# Side-chain replacements in an antibody against a MerR family regulator

The target is a MerR family transcriptional regulator from Oenococcus sicerae, possibly just one domain: MLSVKDVSKRLHLTAYTIRYYDDQGLFPNTSRDVNNQRQFAEDDLVWIHTIDCFRQAGMTVKELRHYTDLVQSGPSTQAERYQMILKLQKKAVSEMAAIQKRMIVINRKLAFYGQALTSDEKNQS

The starting antibody Fv: VH: QVQLQQSGPELVRPGASVKMSCKASGYNTRHLIMHWVKQRPGQALEWIGMISELFSINTLNQKFRGKATLNVDKSSNTAYMQLSSLTSEDSAVYYCARYGYDSVYWGQGTTLTVSS VL: DIQMTQSPASLSASVGETVTITCRASENIYNSLTWYQQKQGKSPQLLVYNADYLAEGVPSRFSGSGSGTQFSLKINSLQPEDFGGYFCQHLFRSPYTFGGGTKLEVK

Backbone model:
Amino acid sequence: MLSVKDVSKRLHLTAYTIRYYDDQGLFPNTSRDVNNQRQFAEDDLVWIHTIDCFRQAGMTVKELRHYTDLVQSGPSTQAERYQMILKLQKKAVSEMAAIQKRMIVINRKLAFYGQALTSDEKNQS
Amino acid sequence: QVQLQQSGPELVRPGASVKMSCKASGYNTRHLIMHWVKQRPGQALEWIGMISELFSINTLNQKFRGKATLNVDKSSNTAYMQLSSLTSEDSAVYYCARYGYDSVYWGQGTTLTVSS
Amino acid sequence: DIQMTQSPASLSASVGETVTITCRASENIYNSLTWYQQKQGKSPQLLVYNADYLAEGVPSRFSGSGSGTQFSLKINSLQPEDFGGYFCQHLFRSPYTFGGGTKLEVK
């Protein structure tokens, strides 16, 4: 069995994040050892990584809990899970577009100040 | 360590069915997650399908619809694949595989020979 | 289905040489590309996952690279135990198809 420290090392997540996700009910099968410390199986790594990826992509904890409940309800919920992920994709695409627009402004300012610096040096010489 | 033990070689006649097993044992497995792969001599590997209890997903490669049937028995931690209406094209080594986060465990393979 | 095109199909090399094997996906698979080694008569063994992460116990002379549709496996300074079969597999969406394989033989 893997400890929180083991999972943290393997997934490059903080122990705080792992405990937080578990405390929010996002890990359906977490167990405890004789010292009341969390234990994880190897196949839990895939689940924890998935939950973290969805969180980083913009799912709220409430949405993650719902996703978890759907998975636990069995294969019949696959269509609803698909719609949740499609919604997440659309959100992520919108965020990418917003970043691209910000980069346009940044790049234009770099060009502007780059030209100004070049003109300033030329006039001084 | 996860170990995957597959059933022994099979010699069968065309038109028959065969059922192969893959028993998972060893360290730290909670869920029945199993993929199946076909390898003919000198040819590319073919992904047949999977069962994943972790995500509650069962999928089969369209190419194997009507040919392969995947099942699990959680009480014995064993995955099964049945192949039906056997032809010489089904002669191959069949592997079970378990995909982890940063690992892949393979069974030793089951050789199926279909001859008349 | 996502088609994986692996090249070369066979390759002859000497111990100490550096070789590169490539896989091309017919669609963007991001980094969802896995490399395996398979010795004759044996089960496949994982070398690289997620395009460029070495599996536990794999020698550092192996390296994977690429993203999107173009991927490579590089083996620096070939050792006698490196001869055998190599193939890629994508894990992006079902069916999880394999490359055609590369047979690496001693010259």
């Amino acid at each position: 069995m893997l400890s929180v420290k083991d999972v943290s090392k393997r997934l490059h997540l903080t122990a705080y994040t792992i405990r937080y996700y578990d405390d929010q009910g996002l890990f359906p099968n977490t167990s405890r050892d004789v010292n009341n410390q969390r234990q994880f199986a190897e196949d839990d790594l895939v689940w924890i990584h998935t939950i973290d990826c969805f969180r980083q992509a913009g799912m709220t904890v409430k949405e993650l809990r719902h996703y978890t409940d759907l998975v636990q309800s069995g294969p019949s919920t696959q269509a609803e899970r698909y719609q949740m992920i499609l919604k997440l994709q659309k959100k992520a695409v919108s965020e990418m577009a917003a970043i691209q627009k910000r980069m346009i402004v940044i790049n234009r300012k770099l060009a502007f100040y780059g030209q100004a610096l070049t003109s300033d040096e030329k006039n001084q010489s | 360590q996860v170990q995957l033990q597959q059933s022994g070689p099979e010699l069968v006649r065309p038109g028959a069915s065969v059922k192969m097993s893959c028993k998972a044992s060893g360290y730290n497995t909670r869920h029945l997650i199993m993929h199946w792969v076909k390898q003919r001599p000198g040819q590319a590997l073919e992904w047949i399908g999977m069962i994943s209890e972790l995500f509650s997903i069962n999928t089969l490669n369209q190419k194997f619809r009507g040919k392969a049937t995947l099942n699990v028995d959680k009480s014995s931690n064993t995955a099964y694949m049945q192949l039906s209406s056997l032809t010489s094209e089904d002669s191959a080594v069949y592997y079970c595989a378990r995909y982890g986060y940063d690992s892949v465990y393979w069974g030793q393979g089951t050789t199926l020979t279909v001859s008349s | 289905d996502i088609q994986m095109t692996q090249s070369p199909a066979s390759l002859s090399a000497s111990v100490g040489e550096t070789v590169t094997i490539t896989c091309r996906a017919s669609e963007n698979i991001y980094n969802s590309l896995t490399w395996y080694q398979q010795k004759q008569g044996k089960s496949p063994q994982l070398l690289v996952y997620n395009a460029d992460y070495l599996a536990e116990g794999v020698p550092s002379r192996f390296s994977g690279s690429g993203s999107g549709t173009q991927f490579s496996l590089k083996i620096n300074s070939l050792q006698p135990e490196d001869f055998g079969g190599y193939f890629c597999q994508h894990l992006f969406r079902s069916p999880y198809t394999f490359g055609g394989g590369t047979k690496l033989e001693v010259k």

Numbering is sequential along each chain. Binder residues are marked VH or VL, and unmarked residues belong to the target. Structures and outcomes here come from computation, not from measurements of binding.

The site is largely helical. Acidic Glu42, Asp43 and Asp44 lead into a mostly hydrophobic stretch from Leu45 to Thr50, with Arg10 and Leu11 nearby. Another patch runs from Val71 through the Gly74–Pro75 loop to Gln78 and Arg81.

## VH arginine 30 to asparagine, serine 56 to asparagine

Problem: What do neutral amides do in CDR-H1 and CDR-H2?

Solution: The modelled interface holds roughly level, so the starting design stays. VH Asn30 gives up arginine's salt bridge to Asp44 and hydrogen bonds to Asn29, Ser31, Gln39 and Asp43. VH Asn56 keeps serine's hydrogen bond to the Val71 backbone. VH Thr29 gains one to Asp43, perhaps offsetting some losses.

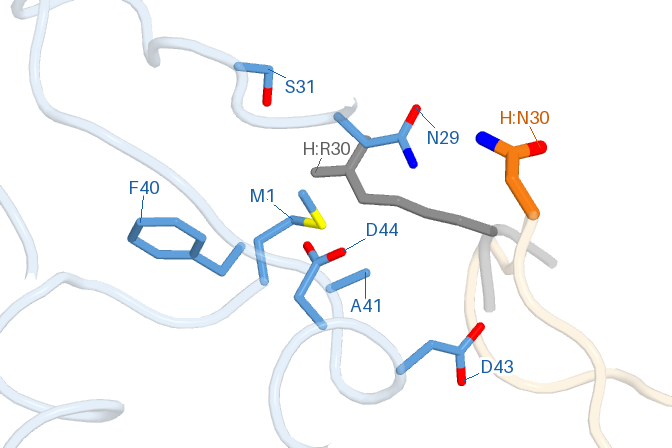
VH arginine 30 to asparagine near Asn29 and Asp44, with old side chains gray, new ones orange and target residues blue. In every panel, a dashed line is a polar contact in that particular model; the text counts only contacts that most of the models share.

## VH isoleucine 57 to methionine, tyrosine 99 to glutamine

Problem: How do more flexible side chains fare in CDR-H2 and CDR-H3?

Solution: The modelled interface improves, and both replacements carry forward. VH Ile57 only grazes Gln78 and Arg81, whereas unbranched methionine settles against Gln78. VH position 99 has no lasting target contact either way. The added packing may help, but the two effects cannot be separated.

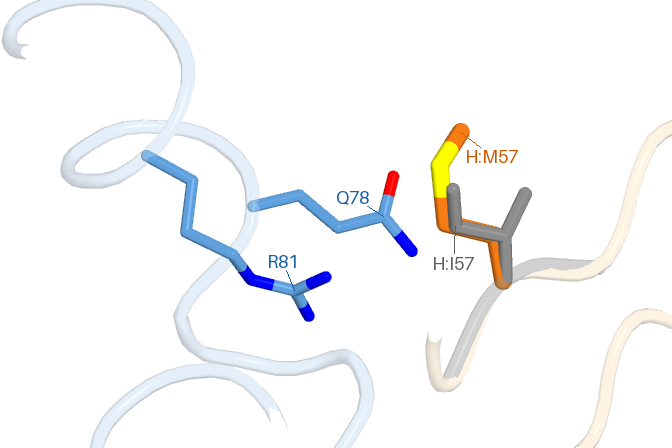
VH isoleucine 57 to methionine, with Gln78 and Arg81.

## VH leucine 54 to tyrosine, tyrosine 101 to arginine

Problem: What follows from a new ring in CDR-H2 and a positive charge in CDR-H3?

Solution: The modelled interface deteriorates sharply, and the candidate is dropped. In the best design so far, VH Leu54 rests on Val46 and Trp47, and VH Tyr101 on Leu11, Leu45 and His49. The candidate cannot be placed reliably. Extra bulk or charge on these largely nonpolar surfaces could be responsible.

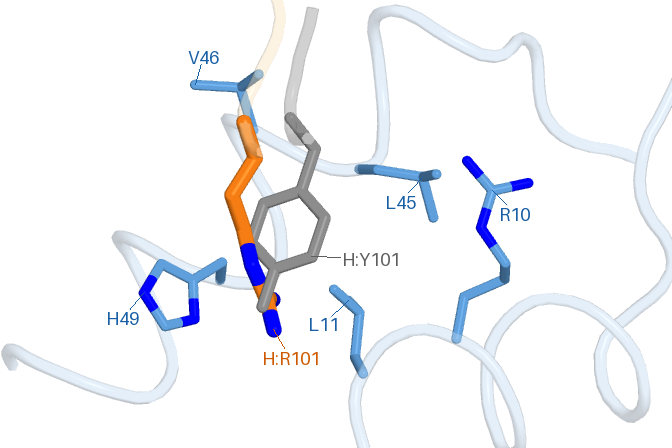
VH tyrosine 101 to arginine, overlaid on the earlier pose near Leu11, Leu45 and His49.

## VH leucine 54 to histidine, serine 56 to leucine

Problem: What happens when CDR-H2 becomes more polar at one position and greasier at another?

Solution: The modelled interface deteriorates, so neither replacement stays. VH His54 loses leucine's packing on Val46 and Trp47. VH Leu56 merely brushes Pro75, without serine's hydrogen bonds to Val71 and Arg81. CDR-H1 also releases Met1, suggesting a wider shift.

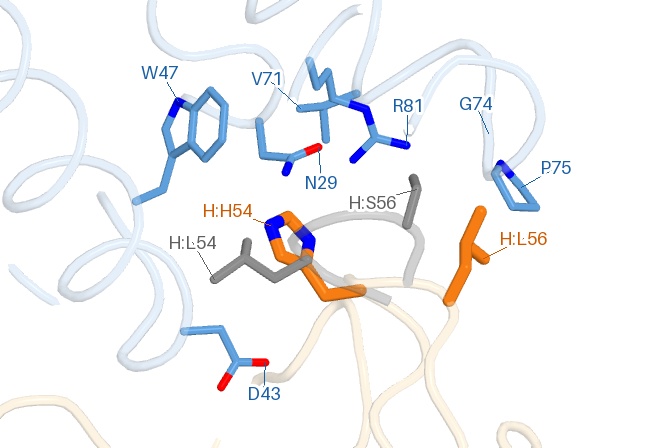
VH leucine 54 to histidine and serine 56 to leucine, near Trp47, Val71 and Pro75.

## VH leucine 54 to glutamate, serine 56 to proline

Problem: How does CDR-H2 respond to an acid and a constrained backbone?

Solution: This pair is discarded after a steep deterioration in the modelled interface. No dependable pose emerges. Glutamate would bring charge to leucine's hydrophobic seat on Val46 and Trp47, while proline could distort the backbone where VH Ser56 bonds to Arg81.

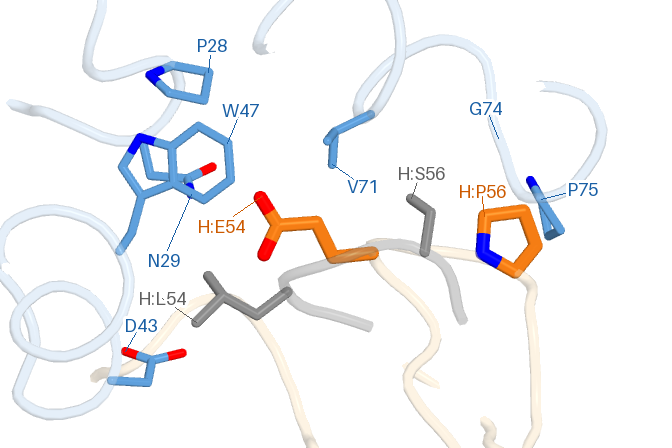
VH leucine 54 to glutamate and serine 56 to proline, overlaid on the earlier pose near Trp47 and Val71.

## VH glycine 100 to alanine, tyrosine 101 to asparagine

Problem: What if one CDR-H3 residue grows while its neighbour shrinks?

Solution: The modelled interface deteriorates greatly, and both are rejected. The candidate's placement is uncertain. Asparagine probably cannot cover Leu11, Leu45 and His49 as tyrosine does, and alanine may crowd the spot where VH Gly100 skims Val46.

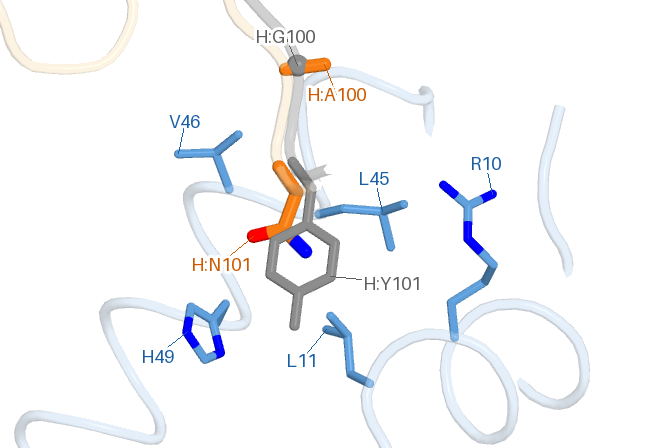
VH glycine 100 to alanine and tyrosine 101 to asparagine, with Leu11, Val46 and His49.

## VH serine 56 to leucine, methionine 57 to tyrosine

Problem: What does added bulk do at these adjacent CDR-H2 positions?

Solution: The modelled interface deteriorates, leaving the best design so far unchanged. VH Leu56 again loses serine's hydrogen bonds, and VH Tyr57 only grazes Gln78, where methionine packs. Both candidates with VH Leu56 also lose the Met1 contacts, hinting that leucine fits poorly here.

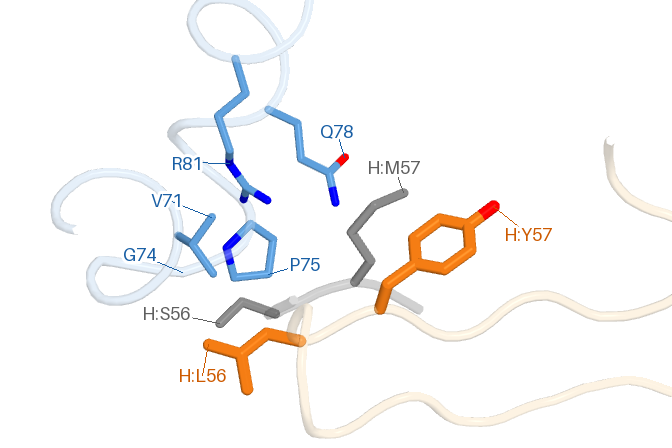
VH serine 56 to leucine and methionine 57 to tyrosine, with Val71, Gly74 and Gln78.

## VH serine 56 to alanine, VL leucine 91 to threonine

Problem: How do smaller side chains in CDR-H2 and CDR-L3 compare?

Solution: With this pair the modelled interface improves, giving a new best design so far. VH Ala56 lacks serine's hydrogen bond to Val71, but lies against Gly74 and Pro75 and bonds to Gln78 through its backbone. A methyl group may suit this close approach. VL position 91 makes no persistent target contact in either form, though it could contribute indirectly.

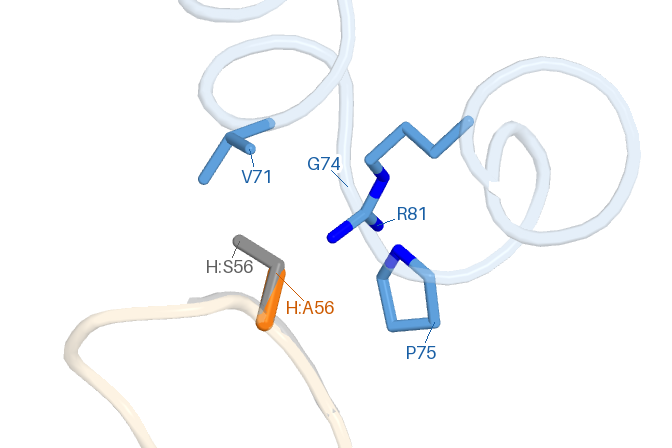
VH serine 56 to alanine, with Val71, Gly74, Pro75 and Arg81.

## VH phenylalanine 55 to histidine, tyrosine 101 to phenylalanine

Problem: What comes of exchanging aromatic rings in CDR-H2 and CDR-H3?

Solution: The modelled interface deteriorates substantially, and the pair is abandoned. VH His55 retains the backbone hydrogen bond to Arg81 but loses phenylalanine's packing on Val46, Trp47 and Thr50. VH Phe101 keeps tyrosine's contacts and adds Val46. Suspicion therefore falls on the smaller, more polar histidine, although it is not tested alone.

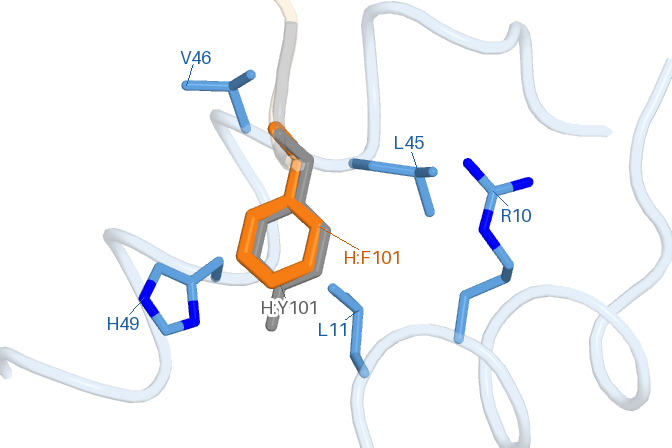
VH tyrosine 101 to phenylalanine, with Leu11, Leu45, Val46 and His49.

## VH arginine 30 to serine, phenylalanine 55 to tryptophan

Problem: What about a shorter side chain in CDR-H1 and a larger ring in CDR-H2?

Solution: The modelled interface deteriorates, and neither is kept. VH Ser30 loses arginine's contacts, including the Asp44 salt bridge. VH Trp55 preserves phenylalanine's, but VH Ala56 slips off Pro75. Arginine's earlier removal made little difference, so the lost salt bridge is an incomplete explanation.

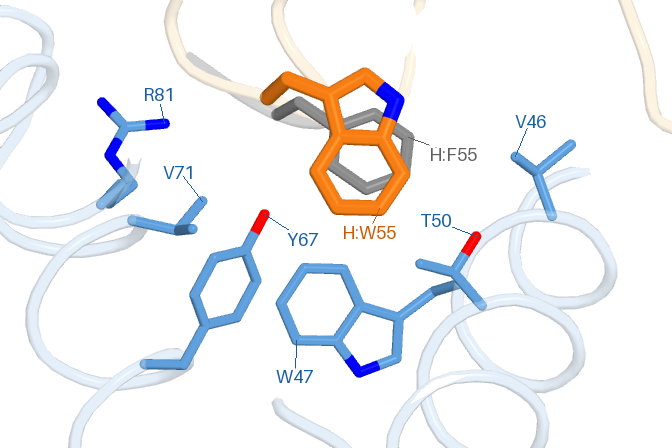
VH phenylalanine 55 to tryptophan, with Val46, Trp47 and Thr50.

## VH alanine 56 to glycine, tyrosine 101 to serine

Problem: What does trimming both CDR-H2 and CDR-H3 do?

Solution: The modelled interface deteriorates heavily, so the candidate is set aside. It has no trustworthy pose. Glycine removes the methyl facing Gly74 and Pro75, and serine is probably too short to replace tyrosine across Leu11, Leu45 and His49.

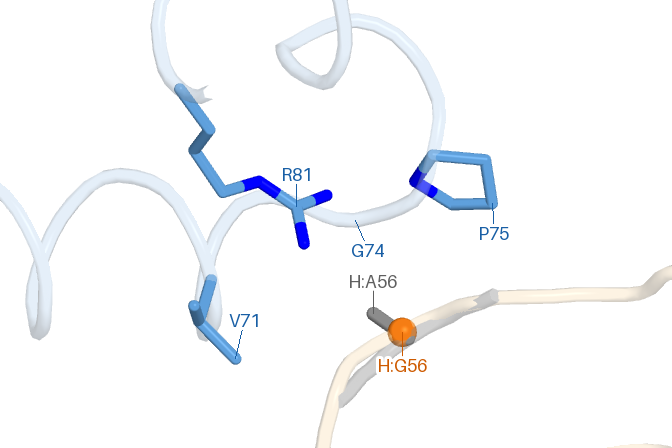
VH alanine 56 to glycine, with Gly74 and Pro75.

## VH asparagine 28 to aspartate, alanine 56 to glycine

Problem: How does the same glycine fare alongside an acid in CDR-H1?

Solution: The modelled interface deteriorates, and both are dropped. VH Gly56 keeps the backbone bond to Gln78 but loses the packing on Gly74 and Pro75. VH Asp28 trades asparagine's contact with Glu42 for Ala41 and sits near Asp43, where like charges probably repel. The milder decline suggests that losing VH Tyr101 mattered in the previous candidate.

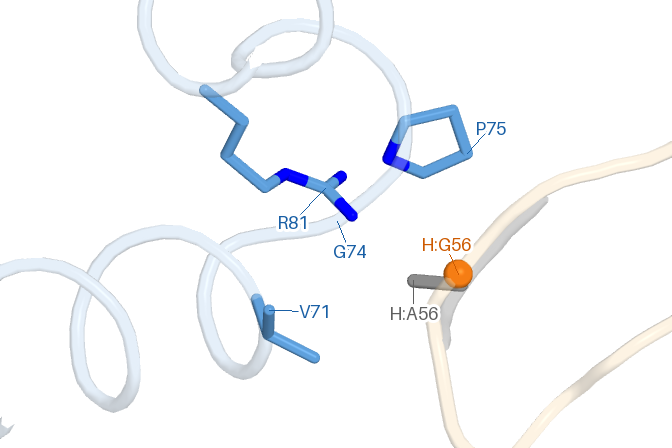
VH alanine 56 to glycine, near Val71, Gly74 and Pro75.

## VH leucine 32 to aspartate, glycine 100 to glutamate

Problem: What happens with new acids in CDR-H1 and CDR-H3?

Solution: A large deterioration in the modelled interface rules out this pair. No convincing placement is found. VH Leu32 has no regular target contact and VH Gly100 only brushes Val46, so little direct packing is at stake. Repulsion from Glu42 and Asp43, or disturbed loop shapes, may be responsible.

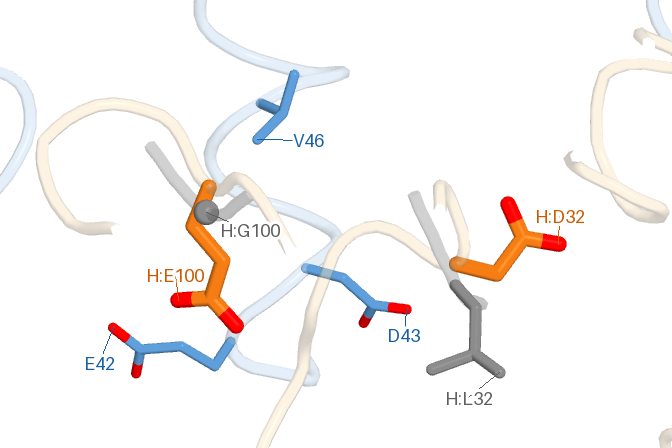
VH leucine 32 to aspartate and glycine 100 to glutamate, overlaid on the earlier pose near Glu42, Asp43 and Val46.

## VH histidine 31 to asparagine, leucine 32 to methionine

Problem: What do two neutral replacements in CDR-H1 do?

Solution: The modelled interface improves, and both join the best design so far. VH His31 forms hydrogen bonds with Asn29 and Asp43, while asparagine touches them only lightly. VH Met32 just reaches Asp43, which leucine does not steadily contact. These contacts do not explain the gain.

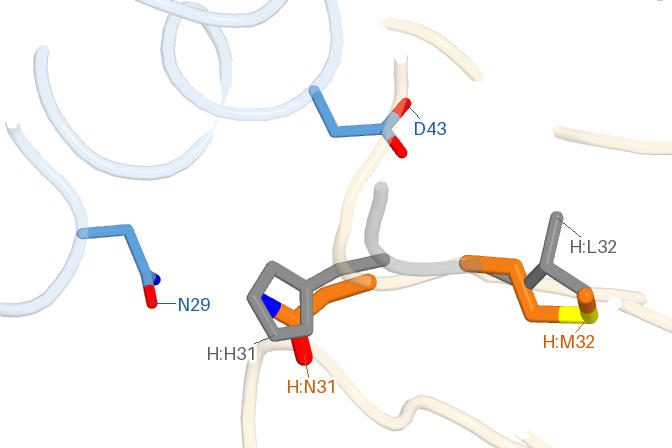
VH histidine 31 to asparagine and leucine 32 to methionine, with Asn29 and Asp43.

## VH leucine 54 to glycine, arginine 98 to serine

Problem: What follows from shortening a hydrophobic CDR-H2 residue and a basic CDR-H3 residue?

Solution: The modelled interface deteriorates severely, and neither survives. VH Gly54 cannot reproduce leucine's packing on Val46 and Trp47, and VH Ser98 loses arginine's salt bridge to Asp43. New hydrogen bonds from VH Asn31 to Asp43 and Asp44 apparently fail to compensate.

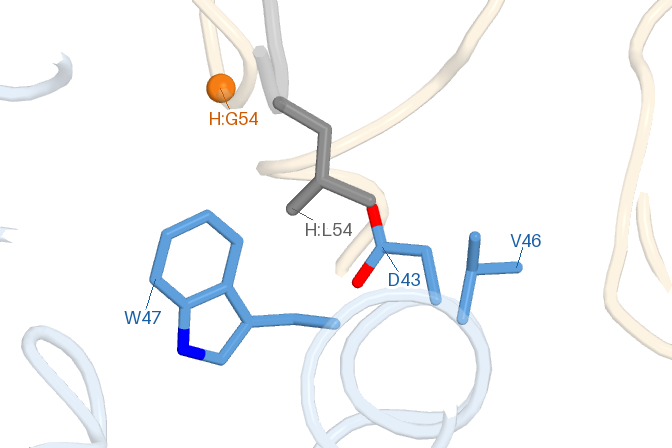
VH leucine 54 to glycine, with Asp43, Val46 and Trp47.

## VH asparagine 28 to phenylalanine, tyrosine 101 to glutamine

Problem: What if CDR-H1 gains a ring while CDR-H3 loses one?

Solution: The modelled interface deteriorates, so the best design so far stands. VH Phe28 lies against Glu42, whereas asparagine contacts Met1. VH Gln101 retains tyrosine's partners and adds Val46, so lost contacts there cannot explain the decline. An amide may simply suit that surface less well.

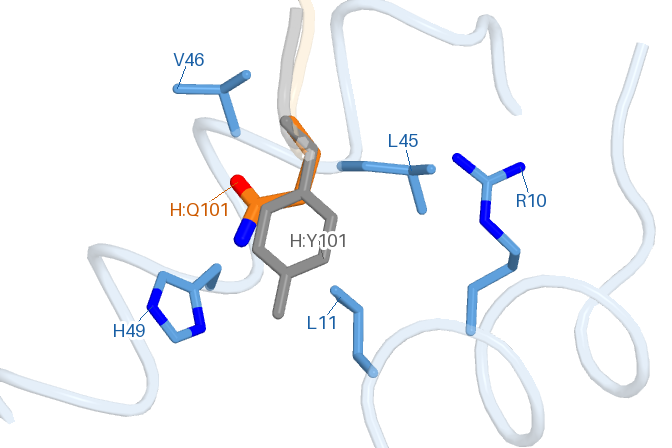
VH tyrosine 101 to glutamine, with Leu11, Leu45, Val46 and His49.

## The best design overall

The best design combines VH Asn31, Met32, Ala56, Met57 and Gln99 with VL Thr91. Its modelled interface is far better than the starting one, though predicted with only moderate confidence.

Its sequence: VH: QVQLQQSGPELVRPGASVKMSCKASGYNTRNMIMHWVKQRPGQALEWIGMISELFAMNTLNQKFRGKATLNVDKSSNTAYMQLSSLTSEDSAVYYCARQGYDSVYWGQGTTLTVSS VL: DIQMTQSPASLSASVGETVTITCRASENIYNSLTWYQQKQGKSPQLLVYNADYLAEGVPSRFSGSGSGTQFSLKINSLQPEDFGGYFCQHTFRSPYTFGGGTKLEVK

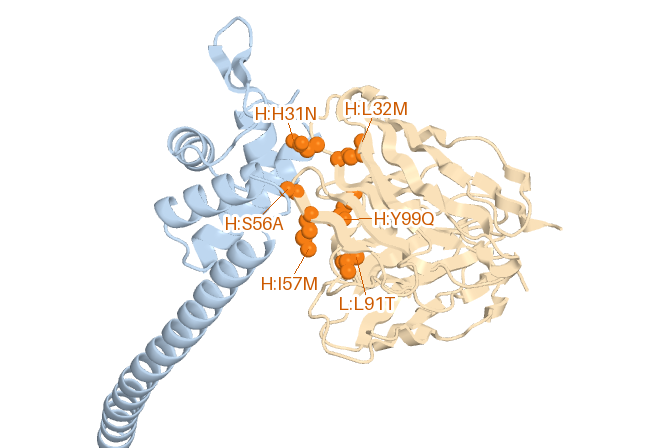
The final complex, with the target pale blue, the binder pale orange and changed side chains as orange spheres.

## What this target wants from a binder

Since replacements come in pairs, individual preferences are inferences. The predictions favor a hydrophobic centre: VH Leu54 and Phe55 on Val46 and Trp47, with VH Tyr101 across Leu11, Leu45 and His49. Every candidate altering one of these fares worse.

Around that centre, they favor small VH Ala56 beside Gly74, flexible VH Met57, and neutral VH Asn31 and Met32. VH Arg98 and Arg30 complement Asp43 and Asp44, though VH Arg30 appears more replaceable. VH Asp102 pairs with Arg10, but is never varied.

The predictions argue against new acids near Glu42 and Asp43, polar or tiny substitutes in the hydrophobic centre, enlarging VH Gly100, and leucine, proline or glycine at VH position 56.